# A minibinder against an SMI1/KNR4 family protein

The starting design was a 64-residue helical minibinder directed at an SMI1/KNR4 family protein from Actinomycetes.

Target: MNKANYSERLAPAGLIFLGLMGRESPLVPPTLAALAPGYPPESGAWPRAVVGTDVPDFIAIANAGWFEISLRGGLVVDDREFLVAVEISEGDWWWAHVKLAECWDMMGAGSAAALGTGFGVPDFAMLSLAGDVIVCGTAGGDMIGAVVVNKFHDLTGLRELADWKAGWPGTPQQERHAARRWLESIDH

Starting design: FMAIVRFIKSLLKFVDDPEYLEGIKDLINYLDENFHIESEEDKKEFQELIDDAKEQIKEAEKAQ

Backbone model:
């Protein structure tokens, strides 16, 4: 299991690997970004695009849904570049800078590979280059899709979780520092 | 959903260490009260995971 070959790992999704973000970047850590959907906004629910796995062509429908919600939410913009969570080593996750190729497949080949994290279902976390829009893959029961989270620096629950992780000795050191740096960037 | 499962399981690796146990207990209770699961099927699985975590914490407290 060669976790350092990011281009090969991301190619099935149609994601061109451009490099790892610097660990000093004040970005929400990927492990926290993946949990952000669990903290709904006051308005009720995060935007989602889901489809039942019993629907004909559900992979294509789910892919179209991901693209539509990612474009509308601001993850995918004119340059087609964004960040995707990758595992650097066991338990250590960070952001890979990627470009969306003309031919791509997040929900099928991508989720069968790195975007499924070994489960073969959408289990990815993505972040806009500006660091302000999260898009997560979601799967449950007989459905797959994606969810968009924005304004997440206002989510008290997510900030409390980040603070807890930054202080917990069981959190890998790089992740503790990243959580601290992100929290400091929000507060100035 | 799988992210929260991975997170909780990673905490439970340390449940037998007295230095970490109270922190784990506090966080499990916090997640039980505050983490939202939209799918009814996933809510059931989440609750089972939380209940299992609380039971492991209870056993660890008795062992100390």
């Amino acid at each position: 299991m060669n976790k350092a070959n990011y281009s090969e790992r991301l190619a099935p999704a149609g994601l061109i690997f451009l490099g790892l973000m610097g660990r000093e970047s004040p970005l929400v850590p990927p492990t926290l970004a993946a949990l952000a959907p669990g903290y709904p906004p006051e308005s009720g629910a995060w935007p989602r695009a889901v489809v039942g796995t019993d629907v004909p062509d559900f992979i294509a429908i789910a892919n179209a849904g991901w693209f539509e919600i990612s474009l509308r939410g601001g993850l995918v913009v004119d340059d087609r570049e964004f960040l995707v969570a990758v595992e650097i080593s066991e338990g250590d996750w960070w952001w890979a800078h990627v470009k969306l190729a003309e031919c791509w497949d997040m929900m099928g080949a991508g989720s069968a590979a790195a975007l499924g994290t070994g489960f073969g279902v959408p289990d990815f976390a993505m972040l806009s280059l500006a660091g302000d829009v999260i898009v997560c893959g979601t799967a449950g029961g007989d459905m797959i899709g994606a969810v968009v989270v924005n304004k997440f620096h206002d989510l008290t629950g997510l900030r409390e979780l980040a603070d807890w992780k930054a202080g917990w000795p069981g959190t890998p050191q790089q992740e503790r520092h990243a959580a601290r740096r992100w929290l400091e960037s929000i507060d100035h | 959903f799988m992210a929260i499962v991975r997170f909780i399981k990673s905490l439970l690796k340390f449940v037998d260490d007295p230095e970490y146990l109270e922190g784990i207990k506090d966080l499990i209770n916090y997640l039980d009260e505050n983490f939202h699961i939209e799918s009814e099927e996933d809510k059931k699985e989440f609750q089972e995971l939380i209940d299992d975590a609380k039971e492991q914490i209870k056993e660890a407290e008795k062992a100390q």

All structures and effects described here came from computation, not from experiment. Target residues are identified as such, and all others belong to the binder.

Helices 1 and 2 lay across a largely hydrophobic patch formed by the target's Leu35, Leu161, Trp164 and Trp168. The loop after helix 2 ran past the target's Gly38 to Pro40. Arg6 formed a salt bridge with the target's Asp123, and Glu38 another with the target's Arg48. Each design was made from, and compared with, the best one so far, called the parent sequence.

## The central patch and its margins

The first design was Leu31Phe/Glu41Lys. Leu31, in helix 2, had grazed the target's Tyr39, and Glu41, in helix 3, the target's Gly141. Computed binding was essentially unaltered, and the parent sequence stayed. Phe31 reached the target's Leu161 and Lys41 settled against its Gly141, but Tyr30 lost its hydrogen bonds to the target, so gains and losses may have cancelled.

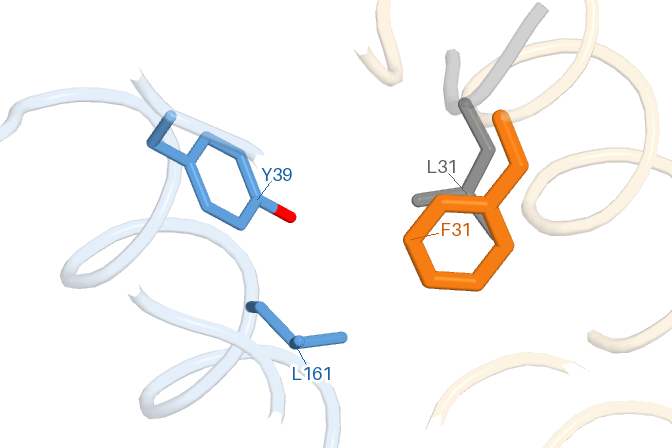
Leu31Phe near the target's Tyr39 and Leu161, with the old side chain in gray, the new one in orange and target residues in blue. Here and below, any dashes link polar atoms that lie close in one sampled model; the text counts only contacts that most of the models share.

Phe7Tyr/Ser10Pro altered helix 1, where Phe7 sat against the target's Leu35, Leu161 and Trp164, and Ser10 had no consistent contact. This variant was predicted to be a far weaker binder than the parent sequence. It could not be placed reliably on the target. A buried hydroxyl or a helix-breaking proline could each have been responsible.

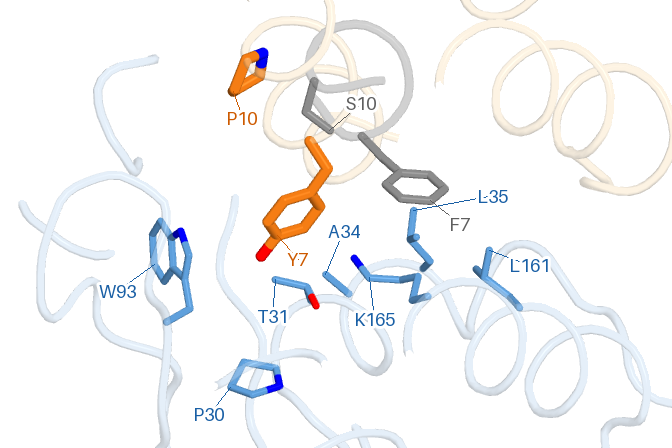
Phe7Tyr/Ser10Pro with nearby target residues, including Leu35, Leu161 and Lys165.

Phe7Glu replaced the same central ring on its own. Modeling suggested that the binder lost affinity. Again no dependable binding mode emerged, probably because a carboxylate is costly to bury among leucines and a tryptophan.

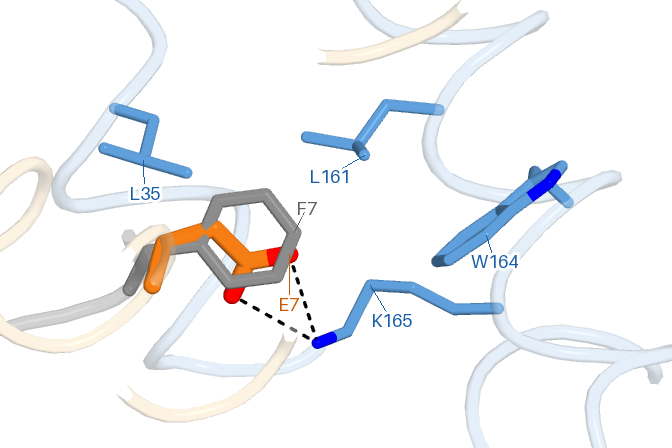
Phe7Glu among the target's Leu35, Leu161, Trp164 and Lys165.

Phe14Lys/His36Val came next. Phe14 had rested on the target's Trp168, while His36 touched the target's Pro40 and shared a backbone hydrogen bond with its Gly38. In this variant the predicted interaction was strengthened, and it became the parent sequence. Val36 kept the histidine's contacts, and Lys14 only brushed the target's Trp168 and Gly170. New backbone hydrogen bonds joined Tyr20 to the target's Trp168 and Gly23 to its Trp164. Helix 2 may have seated more closely, though neither substitution could be credited alone.

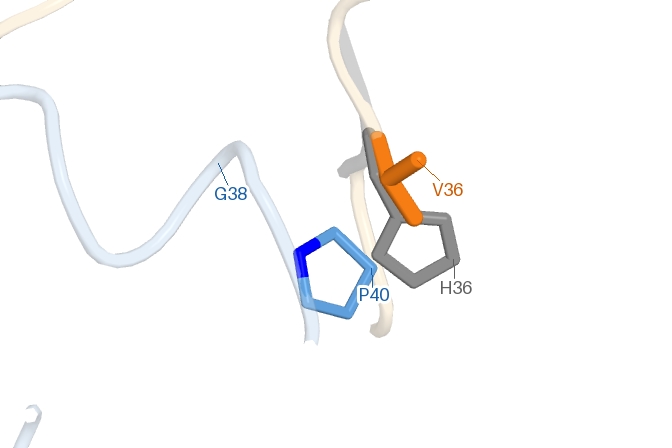
His36Val beside the target's Gly38 and Pro40.

Leu31Met changed the leucine that only skimmed the target's Tyr39. The computed verdict was greatly reduced binding. The model found no convincing placement. The contacts did not explain this, particularly as phenylalanine had been tolerated here in the first design.

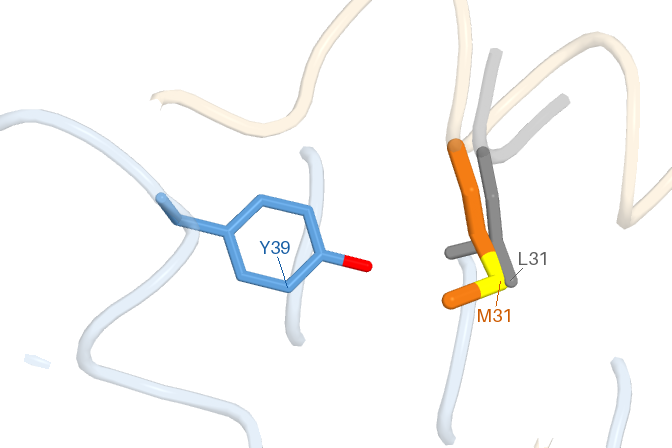
Leu31Met near the target's Tyr39.

## Helix 2 and its surroundings

The binder was next altered by Tyr20Leu/Ser39Phe. Tyr20 lay along the target's Trp168, Pro169 and Gly170, whereas Ser39, in the loop, had no lasting partner. The modeled grip tightened, and both substitutions were carried forward. Leu20 preserved the tyrosine's contacts, including the backbone hydrogen bond, and Phe39 covered the target's Ala139, Gly140 and Met143. That added nonpolar contact was a plausible source of the gain.

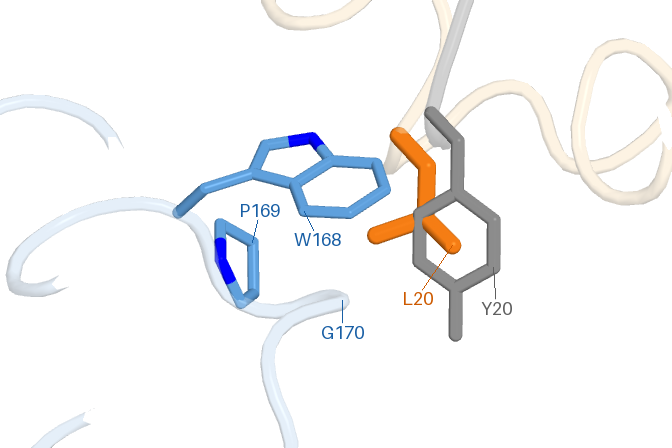
Tyr20Leu against the target's Trp168, Pro169 and Gly170.

Gly23Phe/Ile24Val changed the glycine whose backbone bonded to the target's Trp164 and the isoleucine that leaned on its Trp168. The calculation gave much weaker binding. Phe23 touched both tryptophans and Val24 still reached the target's Trp168, but the backbone hydrogen bonds from positions 20 and 23 disappeared. The added ring seemed to hold the helix away.

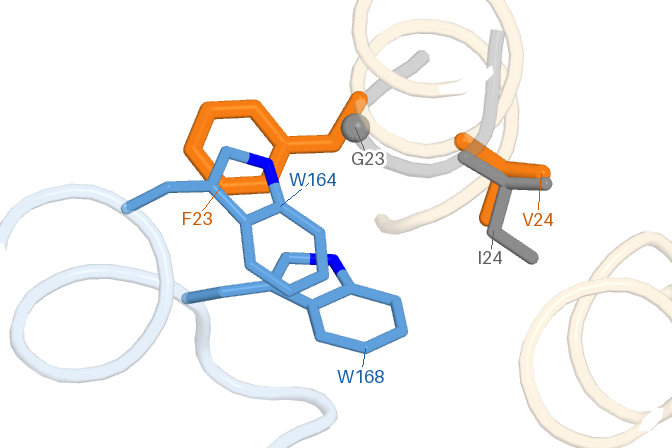
Gly23Phe/Ile24Val beside the target's Trp164 and Trp168.

In Leu20Arg/Glu41Asp, the outgoing leucine had covered the target's Trp168 to Gly170, and the glutamate had rested on its Gly141. The variant was a much weaker predicted binder than the parent sequence. Arg20 lost the backbone hydrogen bond and the contact with the target's Gly170, Asp41 scarcely reached its Gly141, and Tyr30 lost a hydrogen bond to the target's backbone. A charged side chain may suit the tryptophan and proline surface poorly, but the shorter acid could also have contributed.

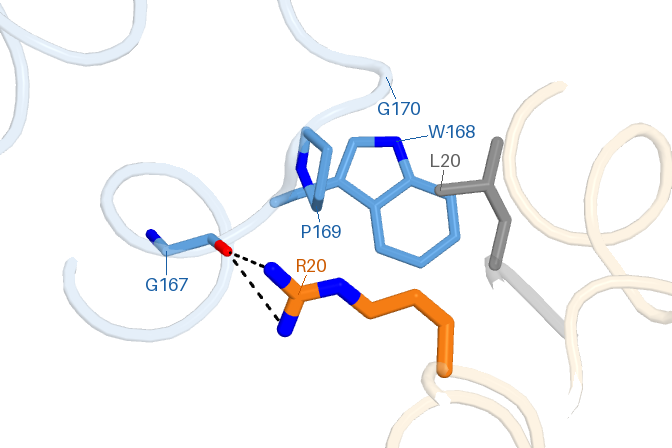
Leu20Arg by the target's Gly167, Trp168, Pro169 and Gly170.

Gly23Phe alone replaced the glycine bonded to the target's Trp164. Modeling indicated a large loss of affinity. Phe23 met the target's Trp168, but both backbone hydrogen bonds went, and Leu20 came away from the target's Pro169 and Gly170. The phenylalanine was thus enough to do the damage without Ile24Val, probably by crowding.

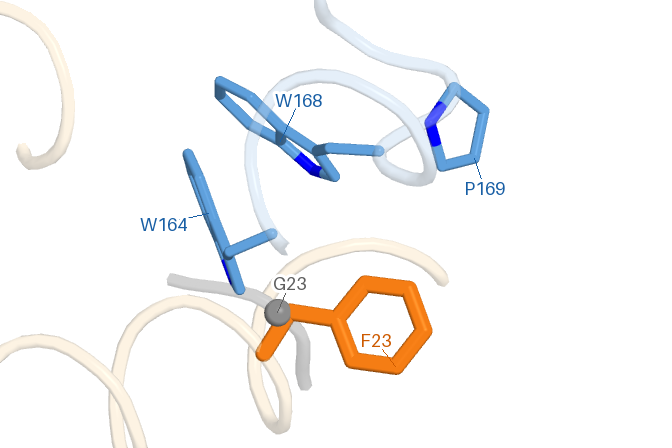
Gly23Phe near the target's Trp164, Trp168 and Pro169.

## The start of helix 1 and the loop

Ala3Gly/Ile4Asn changed the residues lying on the target's Ala34 and Leu35, respectively. In this variant the modeled interaction was greatly weakened. Gly3 left the target's Ala34, while Asn4 stayed against its Leu35. Farther along, Leu11 lost the target's Trp164, and positions 20 and 23 lost their backbone hydrogen bonds. Less nonpolar surface and a less stable helix may have let the whole binder shift.

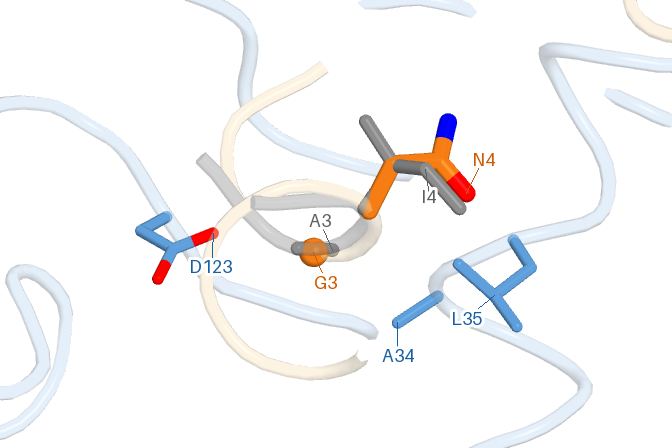
Ala3Gly/Ile4Asn near the target's Ala34, Leu35 and Asp123.

Ile4Val/Phe39Met replaced the isoleucine on the target's Leu35 and the ring over its Ala139, Gly140 and Met143. The predicted verdict was reduced binding. Val4 kept its partner, but Met39 retained only the target's Met143, and Glu38 no longer lay against its Arg48. A flexible chain probably covered this surface less well than a flat ring, although the smaller valine may have mattered too.

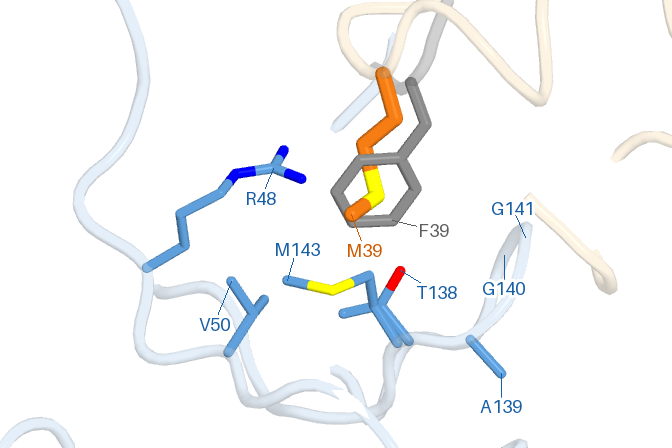
Phe39Met with surrounding target residues, including Arg48, Ala139, Gly140 and Met143.

Ala3Arg/Phe35Ile altered the alanine against the target's Ala34 and the loop ring against its Leu35, Gly38 and Tyr39. The computed grip loosened sharply. No trustworthy complex was obtained. Arginine may have been too large for its site, or isoleucine a poor replacement for the ring.

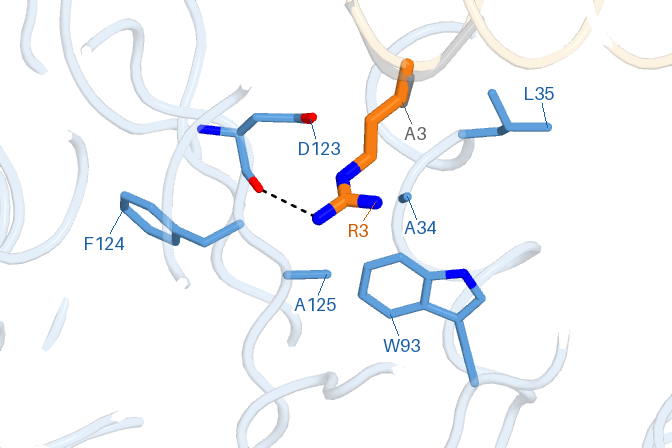
Ala3Arg with nearby target residues, including Ala34, Leu35, Trp93 and Asp123.

## Facing the target's tryptophans

Gly23Leu put an aliphatic side chain on the glycine bonded to the target's Trp164. Computed binding was far weaker. Leu23 touched the target's Trp168, but the backbone bonds at positions 20 and 23 were lost, as was Tyr30's bond to the target's Gly157. Since leucine behaved like phenylalanine, bulk itself was the likely problem.

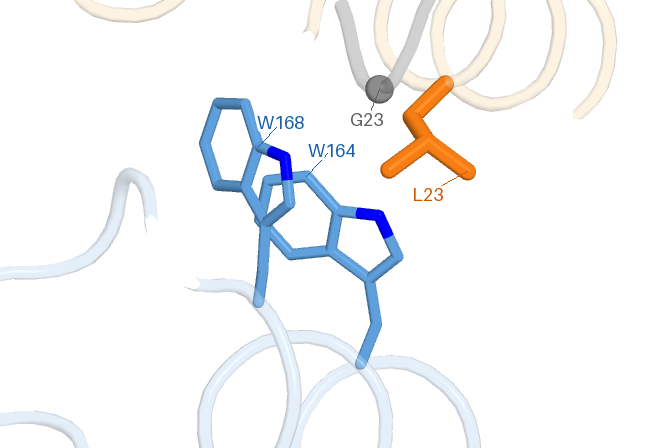
Gly23Leu beside the target's Trp164 and Trp168.

Leu11Lys replaced a helix 1 leucine that lay against the target's Trp164 and Trp168. The variant was predicted to be a far weaker binder than the parent sequence. Its position on the target was uncertain. Lysine can lie along an exposed tryptophan, but here its charge probably faced burial.

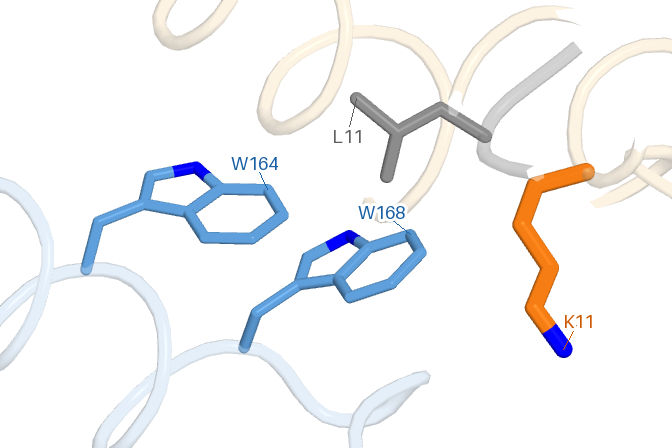
Leu11Lys, laid onto the parent sequence's pose, beside the target's Trp164 and Trp168.

Leu27Met changed the helix 2 residue against the target's Leu161 and Trp164. Modeling suggested a gain in affinity, and this became the parent sequence. Met27 kept both partners, and Phe7 regained a contact with the target's Trp164 seen in the starting design. The unbranched side chain may have let the core fit together better.

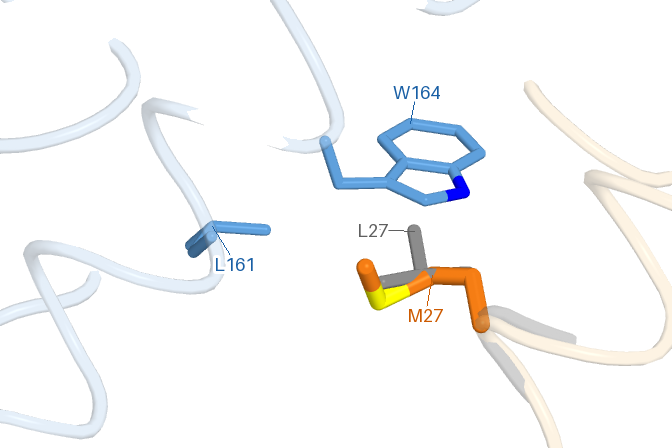
Leu27Met against the target's Leu161 and Trp164.

## The rim of the interface

Met2Asn/Leu20Tyr removed the methionine on the target's Phe119 and restored the original tyrosine along its Trp168 to Gly170. The predicted interaction was weakened. Tyr20 made the same contacts as leucine, while Asn2 only grazed the target's Val121 and Asp123. Lost nonpolar contact at position 2 was a likely cause, though it was not isolated.

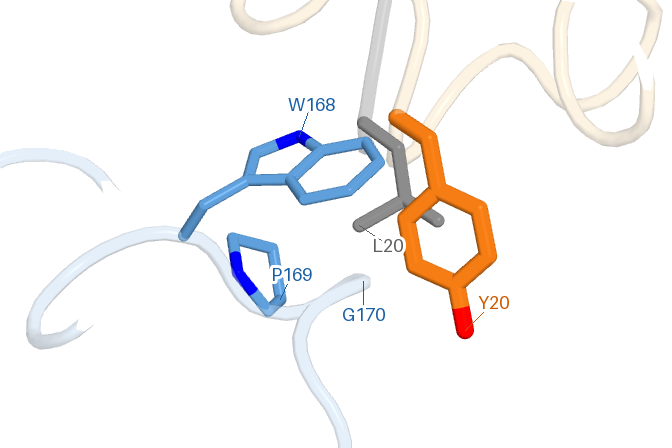
Leu20Tyr against the target's Trp168, Pro169 and Gly170.

Met2Pro/Tyr30Phe/Phe35Tyr changed the same methionine and two rings. Tyr30 had touched the target's Tyr39 and Glu160 and hydrogen-bonded to its Gly157 and Glu160, while Phe35 lay against the target's Leu35, Gly38 and Tyr39. The computed verdict was improved binding, and all three were kept. Pro2 rested on the target's Asp123 and Ala139, and Phe30 stayed in place without its hydroxyl. Tyr35 added hydrogen bonds to the backbone of the target's Leu35 and Gly38. Those bonds may have helped, as may proline's fit at the start of a helix, but the effects could not be separated.

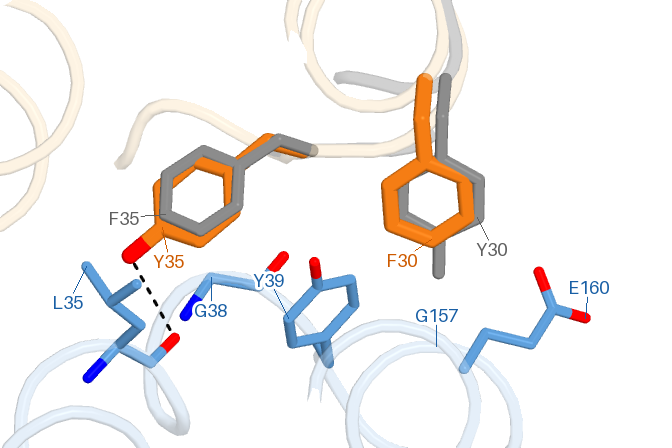
Phe35Tyr and Tyr30Phe with the target's Leu35, Gly38, Tyr39, Gly157 and Glu160.

Arg6Ala/Phe39Lys/Asp42Pro replaced the arginine paired with the target's Asp123, the ring on its Gly140 and Met143, and an aspartate that touched its Gly140 and bonded to its Gly141 backbone. The modeled grip stayed about as it was, and the parent sequence was retained. Ala6 and Lys39 had no steady partners, and Pro42 kept only the target's Gly140. These rim contacts may have been dispensable by then, or proline may have compensated in a way the contacts did not show.

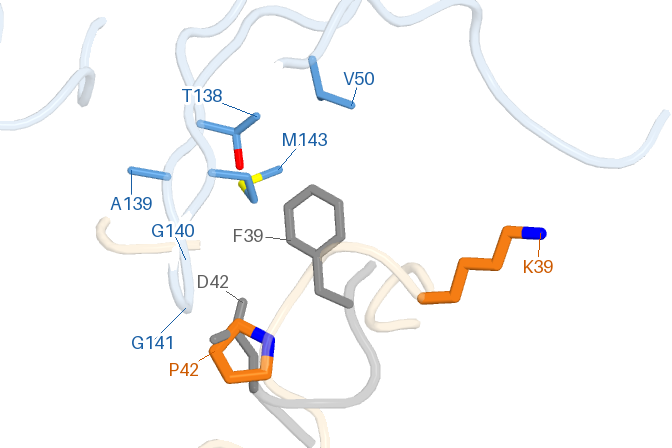
Phe39Lys/Asp42Pro near the target's Val50, Thr138 to Gly141, and Met143.

## What the target favors

The best design carried Met2Pro/Phe14Lys/Tyr20Leu/Leu27Met/Tyr30Phe/Phe35Tyr/His36Val/Ser39Phe. It was predicted to bind far better than the starting design, with a confidently modeled interface.

Final design: FPAIVRFIKSLLKKVDDPELLEGIKDMINFLDENYVIEFEEDKKEFQELIDDAKEQIKEAEKAQ

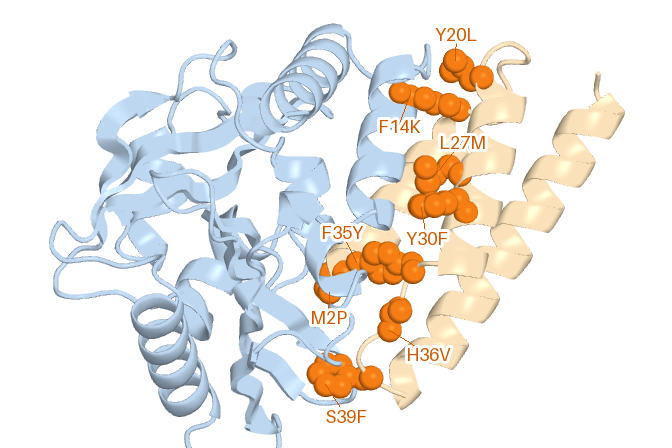
The whole final complex, with the target in pale blue, the binder in pale orange and the side chains that differ from the start as orange spheres.

The predictions favored a nonpolar core of Phe7, Leu11 and Met27 over the target's Leu35, Leu161, Trp164 and Trp168, flanked by Ala3, Ile4, Ile24 and Phe30. They favored glycine at 23 and leucine or tyrosine at 20, which let the backbone of helix 2 hydrogen-bond to the target's tryptophans. In the loop they favored a ring at 35, where tyrosine could also bond to the target's backbone. Phenylalanine at 39 appeared useful but, like the Arg6 salt bridge, not essential.

The predictions argued against charge at 7 or 11, bulk at 23 and methionine at 31. Less certainly, since these came in pairs, they also disfavored proline within helix 1, glycine or arginine at 3, asparagine at 2 or 4, and arginine at 20.